# Designing a minibinder against a Knr4/Smi1-like protein

How do you grip a surface that water already serves so well? Our site, on a Knr4/Smi1-like domain-containing protein from Amycolatopsis, consists largely of loops rich in carboxylates and glycine. A binder that covers those polar groups must compensate for the water it displaces.

The target: MGLMMGEIEEIASVLRERYGHGEVVGISPDEVEEVRVRQGVEELPLEYRRFLALMGRRAGGMLVGTDIFYPAILPLKDSLDDFPVVRDLISSVPGSLVLGMHQGYQVYVVTDVGSSDPKVLMYEEDEDAPVSEWDSFTDFLRSEMAQLD

Our starting design, an 89-residue minibinder: MSEEVERYLRFFRQAFDEKYKDKPPEEQARRALRNLAYALRSYAAEGGDYDALIAAIADFFRREFGLTPEQLKQLPALPDEEAIERILR

A model of the two together, with the target as the first chain:
Amino acid sequence: MGLMMGEIEEIASVLRERYGHGEVVGISPDEVEEVRVRQGVEELPLEYRRFLALMGRRAGGMLVGTDIFYPAILPLKDSLDDFPVVRDLISSVPGSLVLGMHQGYQVYVVTDVGSSDPKVLMYEEDEDAPVSEWDSFTDFLRSEMAQLD
Amino acid sequence: MSEEVERYLRFFRQAFDEKYKDKPPEEQARRALRNLAYALRSYAAEGGDYDALIAAIADFFRREFGLTPEQLKQLPALPDEEAIERILR
Repeated sequence: MGLMMGEIEEIASVLRERYGHGEVVGISPDEVEEVRVRQGVEELPLEYRRFLALMGRRAGGMLVGTDIFYPAILPLKDSLDDFPVVRDLISSVPGSLVLGMHQGYQVYVVTDVGSSDPKVLMYEEDEDAPVSEWDSFTDFLRSEMAQLD
Repeated sequence: MSEEVERYLRFFRQAFDEKYKDKPPEEQARRALRNLAYALRSYAAEGGDYDALIAAIADFFRREFGLTPEQLKQLPALPDEEAIERILR
């Protein structure tokens, strides 16, 4: 099990089987580069790049209602006025990411700079500490996929 | 109503029950309208129809705040706090 590769590819395969191949849509290398530039980082985490390549525009029913897909993801790091704790955190950690925002209420972030499969934190408005966390980005996606049942 | 609209309603109601319900009534309405403004933007970004989401949530806003669908329709036309202040005036 420790030699298993392609967790993002496995997730995409499960979603394609469940929703149809046309419902799991990635973005182009140029669009991935745009995400990198808008996040203001030198490199996106490997597993996040794989997510974008395979599911970055749509992931079936997974994460519907969350601004995590292209192009909705592009302005989010600059749109944290309602999340001052997150804005301050992001400003204090060069290389940090804003992965998504759920309906203006929850924000998903990465501060584990340099990891290929980083820890994900979720903040809610009016909260001083993360409300949820996942040990890795792939764990975050598996958790979201499991909620589809 | 579509499965996607039902998901938006569930998320909206959960946020309201967990975060806003215990606040003063005017603050409840302000937070609920702000949350709806974000939901409308997200839904439209996915190709959804603003009027469909507004219609689905309208009964909640009427019962809790006495607000009409026509008032809620101001949210897409104006960003943020200006639309909310006009609605709550």

Every structure and outcome here is predicted by a model, and none is measured. Each candidate is made from, and compared with, the best design so far, which we call the template.

Candidate 1. We begin on binder helix 2 with Arg34Gln. The arginine lies against target Asp82 and forms salt bridges with it and Glu125. Compared with the template, the edit produces far looser predicted binding. No reliable bound arrangement emerges. Glutamine can hydrogen-bond, but it is shorter and neutral, and so presumably cannot link the two acids.

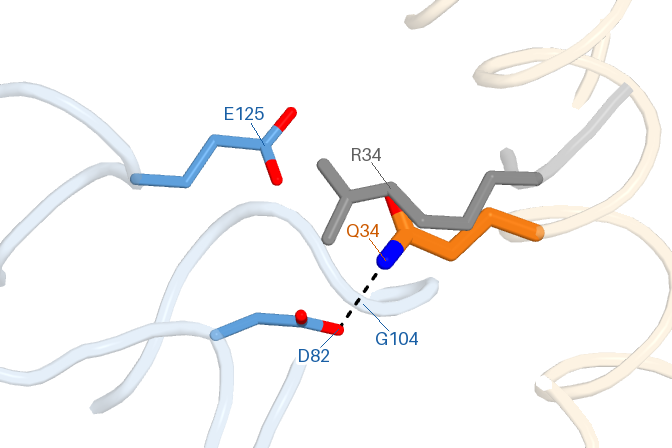
Arg34Gln near target Asp82 and Glu125, with the old side chain gray, the new one orange and target residues blue. The close-ups each come from a single predicted structure, whose polar contacts are dashed; only those that persist from model to model count as bonds in the text.

Candidate 2. Arg34Asn replaces the same bridging arginine with a smaller amide. The predicted outcome is a large loss. The model cannot place this binder with confidence, plausibly because asparagine offers no charge and even less reach.

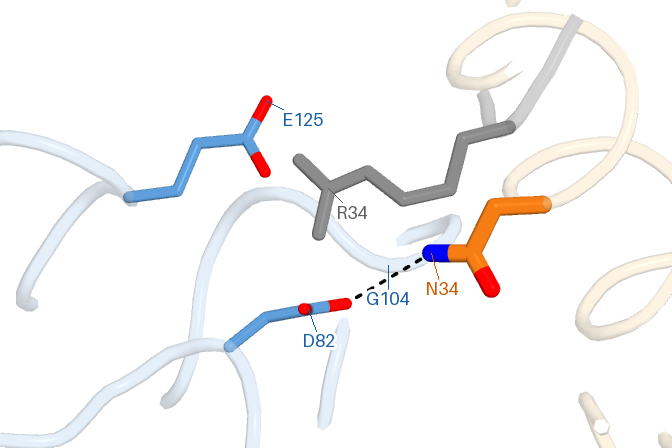
Arg34Asn beside target Asp82, Gly104 and Glu125.

Candidate 3. Arg34Met puts a long, nonpolar chain where arginine rests on target Asp82. This binder is expected to engage far less tightly than the template. Its placement is uncertain, suggesting that length and packing cannot substitute for the salt bridges.

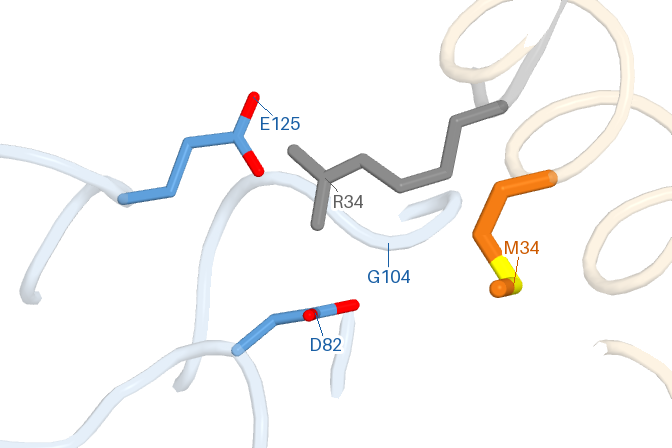
Arg34Met with target Asp82, Gly104 and Glu125.

Candidate 4. Turn to helix 1 and Tyr8Ile/Phe12Tyr. Binder Tyr8 rests on target Gly65, while Phe12 has no steady partner. The variant is predicted to bind about as strongly as the template, which we keep. Ile8 still covers Gly65, and its backbone hydrogen-bonds to target Gln103, which Tyr12 only grazes. Binder Arg41 gains a salt bridge to target Asp67, while binder Lys19 leaves target Tyr105, so gains and losses may cancel.

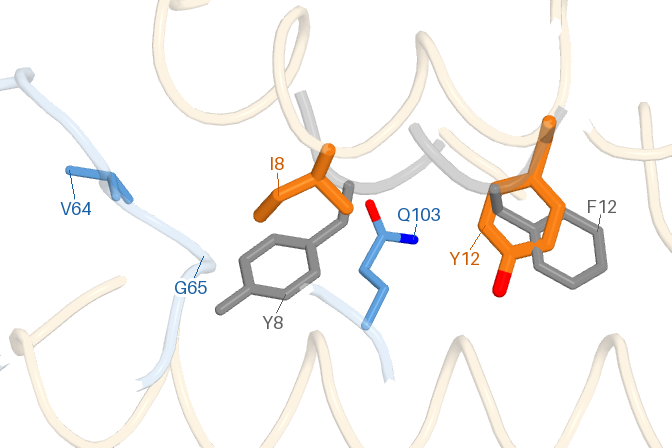
Tyr8Ile/Phe12Tyr near target Val64, Gly65 and Gln103.

Candidate 5. Glu46Gln, on helix 2, neutralizes a side chain that skims target Val64 and Gly65. The prediction: likely a better binder than the template. Gln46 merely brushes target Phe69. Elsewhere, binder Arg7 settles on Val64, while binder Glu4 loses its salt bridge to target Arg58. These contacts hardly explain the gain, though shedding negative charge near an acidic surface may help. This becomes our template.

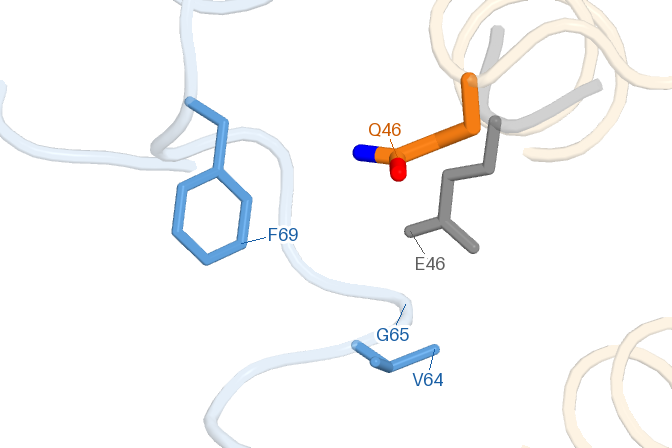
Glu46Gln with target Val64, Gly65 and Phe69.

Candidate 6. Arg34His replaces an arginine that now pairs only with target Asp82. With this edit, the modelled hold loosens sharply. No dependable complex appears, probably because histidine is short and mostly uncharged at neutral pH.

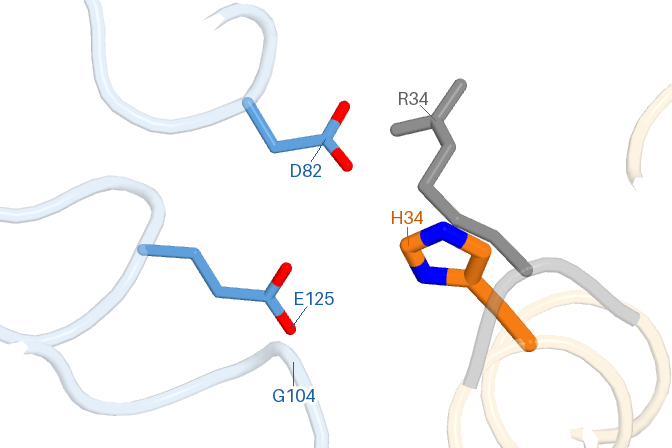
Arg34His near target Asp82, Gly104 and Glu125.

Candidate 7. Arg31Glu reverses a helix 2 charge that pairs with target Glu125 and Asp126. Against the template, it produces much looser computed binding. The binder finds no convincing position, as we might expect if two attractions turn into repulsions.

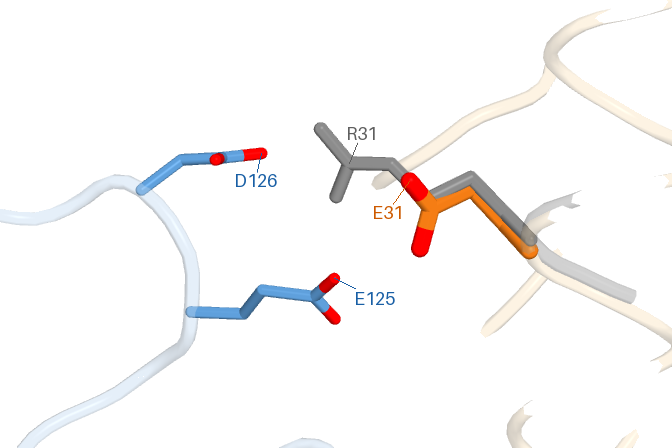
Arg31Glu, laid onto the template's pose, beside target Glu125 and Asp126.

Candidate 8. Tyr20Trp enlarges a helix 1 ring that leans on target Glu125 and hydrogen-bonds to it. The predicted outcome is a heavy loss. We get no trustworthy new contacts, but tryptophan lacks the hydroxyl and may be too bulky here.

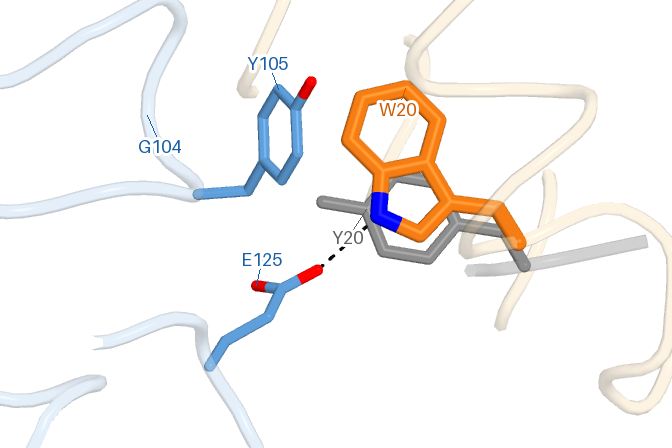
Tyr20Trp with target Gly104, Tyr105 and Glu125.

Candidate 9. Tyr8Trp makes the same swap at a ring that now touches target Gly65 and Gln103. This binder is predicted to engage less tightly than the template. Trp8 covers target Val64 and Gly65, and its backbone bonds to Gln103. However, binder Arg7 loses its packing against Val64, and binder Phe11 leaves Gly65 and Gln103. The larger ring seems to displace its neighbors.

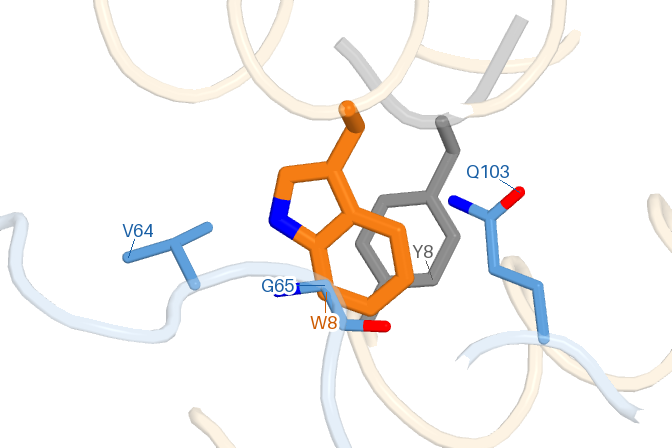
Tyr8Trp beside target Val64, Gly65 and Gln103.

Candidate 10. Ser42Lys/Ala45Glu changes two small residues on helix 2. The serine hydrogen-bonds to target Asp67, and the alanine just reaches target Pro71 and Ala72. By prediction, the variant binds far less strongly. Its docking is unresolved. Lysine may crowd the serine's space, or glutamate may be unwelcome near an acidic site, and we cannot separate the two.

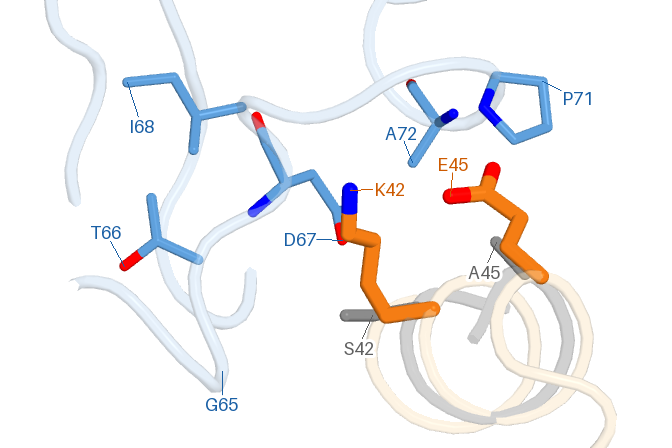
Ser42Lys/Ala45Glu, laid onto the template's pose, near target Asp67, Pro71 and Ala72.

Candidate 11. Tyr38Leu, also on helix 2, replaces a tyrosine that hydrogen-bonds to target Asp82 and lies over Met101 and Gly104. The model's verdict: likely a much poorer binder than the template. No clear binding mode remains, perhaps because leucine supplies neither the flat ring nor the hydroxyl.

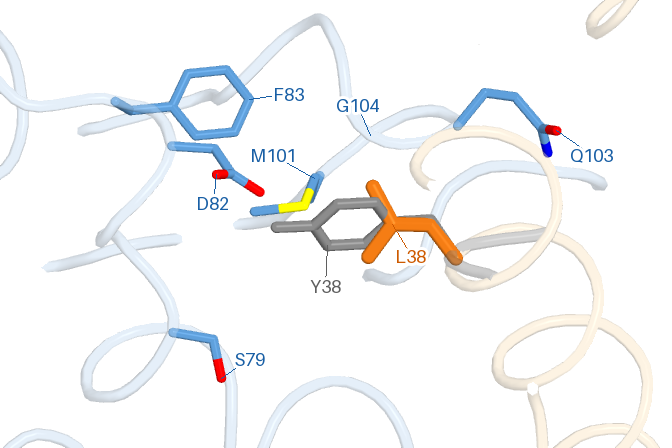
Tyr38Leu, laid onto the template's pose, with target Asp82, Met101 and Gly104.

Candidate 12. Arg34Asn returns, now alongside Gln46, again replacing the partner of target Asp82. The computed hold loosens greatly. The complex is once more uncertain, so Gln46 apparently cannot compensate for the missing arginine.

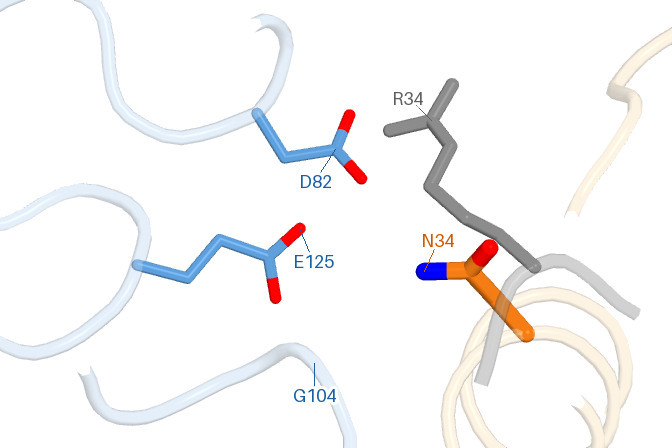
Arg34Asn in the Gln46 binder, near target Asp82 and Glu125.

Candidate 13. Ala45Leu adds bulk where alanine lightly meets target Pro71 and Ala72. Compared with the template, it produces looser predicted binding. Leucine does sit against Ala72, and binder Tyr38 gains contact with target Gln103, so the contacts leave this decline unexplained.

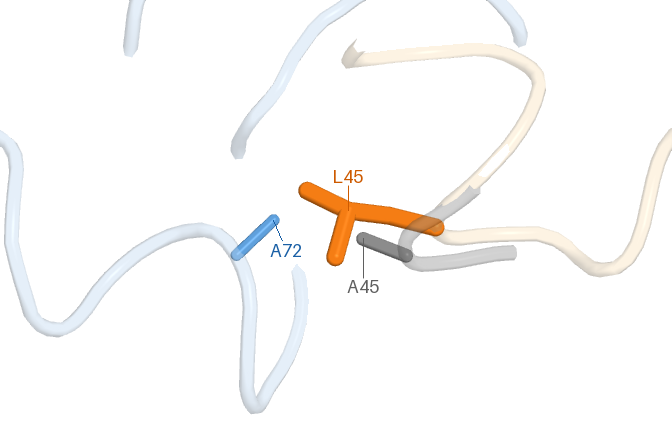
Ala45Leu beside target Ala72.

Candidate 14. Tyr8Arg/Gln14Glu takes us back to helix 1, where the tyrosine covers target Gly65 and Gln103 and the glutamine grazes target Tyr105. The predicted outcome is a large gain. Arg8 keeps that packing and adds a salt bridge to target Asp67, while its backbone hydrogen-bonds to Gln103. Glu14 rests against Tyr105 and hydrogen-bonds to it. Both side chains plausibly help by combining packing with a matched polar partner, though neither is tested alone. Both edits join Gln46 in the template.

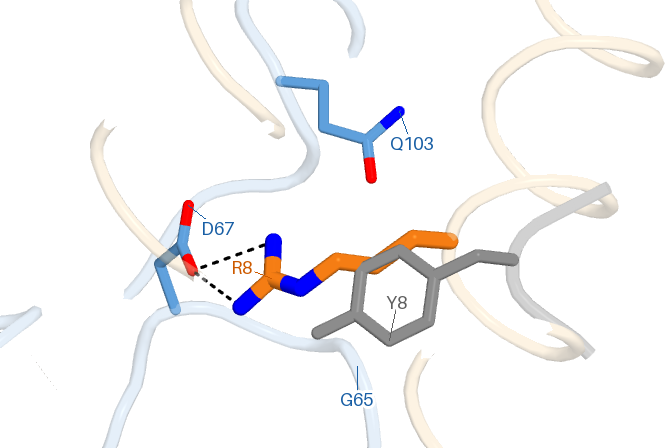
Tyr8Arg with target Gly65, Asp67 and Gln103.

Candidate 15. We revisit Tyr38Leu, with the tyrosine now touching target Gln103 as well as Asp82, Met101 and Gly104. This binder is expected to engage far less tightly than the template. It has no credible placement, suggesting that the new helix 1 contacts cannot stand in for this tyrosine.

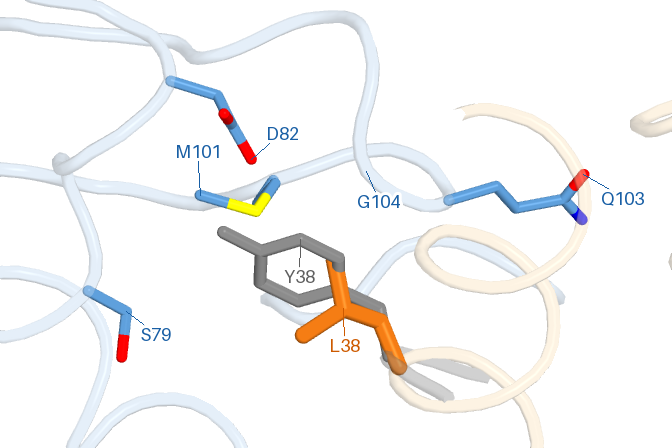
Tyr38Leu near target Asp82, Met101, Gln103 and Gly104.

Candidate 16. Arg8Met/Phe11Leu replaces the arginine paired with target Asp67 and a helix 1 ring lying on target Gly65 and His102. The variant is predicted to bind much less strongly. Met8 touches target Val64 and Gly65 but has no salt bridge, and Leu11 scarcely reaches His102. The binder shifts, gaining salt bridges elsewhere, while its Arg7 and Glu14 lose hydrogen bonds to target Gly61 and Tyr105. Losing the charge, the ring or both may unseat helix 1.

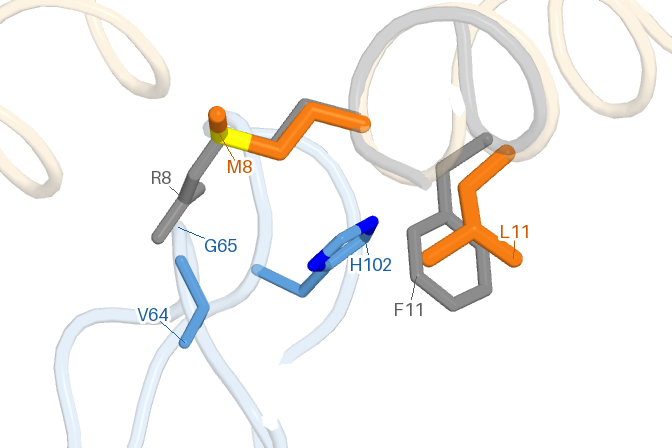
Arg8Met/Phe11Leu near target Val64, Gly65 and His102, with the template laid onto the new pose.

Candidate 17. Tyr38Arg/Glu64Phe changes the tyrosine spanning target Asp82, Met101, Gln103 and Gly104, plus a helix 3 glutamate with no stable target contact. The prediction: likely a far poorer binder than the template. The bound geometry is unreliable. Arginine may fit the tyrosine's place badly despite the nearby acid, although the helix 3 edit could also contribute.

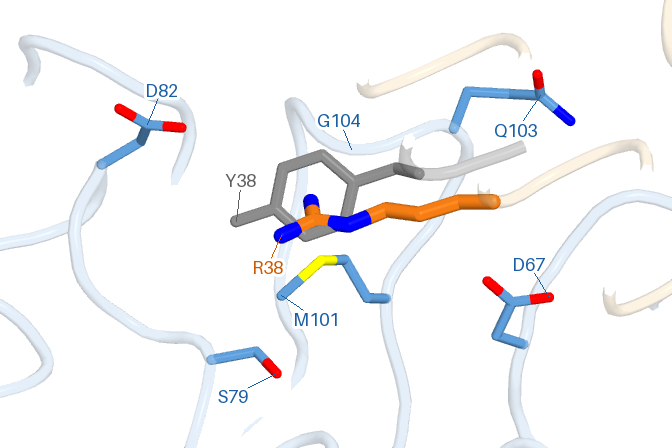
Tyr38Arg with target Asp67, Asp82, Met101 and Gln103.

Our best design is therefore candidate 14, carrying Tyr8Arg/Gln14Glu/Glu46Gln. Its interface is confidently modelled, and it is predicted to bind far better than the start.

Its sequence: MSEEVERRLRFFREAFDEKYKDKPPEEQARRALRNLAYALRSYAAQGGDYDALIAAIADFFRREFGLTPEQLKQLPALPDEEAIERILR

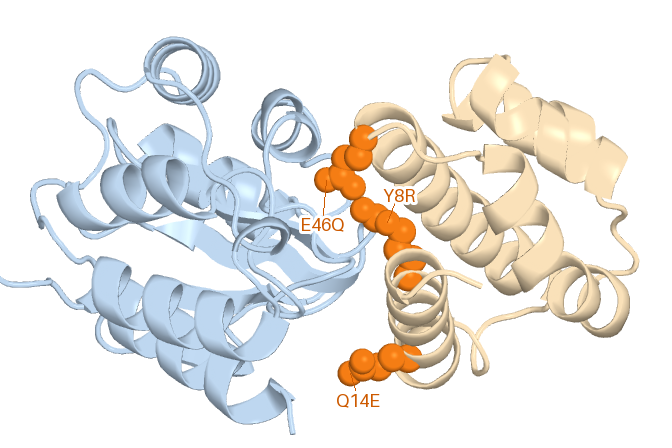
The final complex, with the target pale blue, the binder pale orange and the Tyr8Arg/Gln14Glu/Glu46Gln side chains as orange spheres.

So what does this target want? The predictions favor long, positive side chains placed at its acids: binder Arg8 at target Asp67, Arg34 at Asp82, and Arg31 at Glu125 and Asp126. Binder Lys19 likewise meets target Glu124 and Glu127, though it is never varied.

They also favor side chains that both pack and hydrogen-bond: binder Tyr38 at target Met101 and Asp82, Tyr20 at Glu125, and Glu14, introduced together with Arg8, at Tyr105. Around these, the preferred binder has neutral Gln46 and small Ala45 and, on the evidence of paired edits only, aromatic Phe11 and compact Ser42.

The predictions argue against neutralizing or reversing those arginines, replacing Tyr20 or Tyr38, and adding hydrophobic bulk at binder positions 8 or 45. On this surface, matching a polar partner appears to count for more than simply touching more of the target.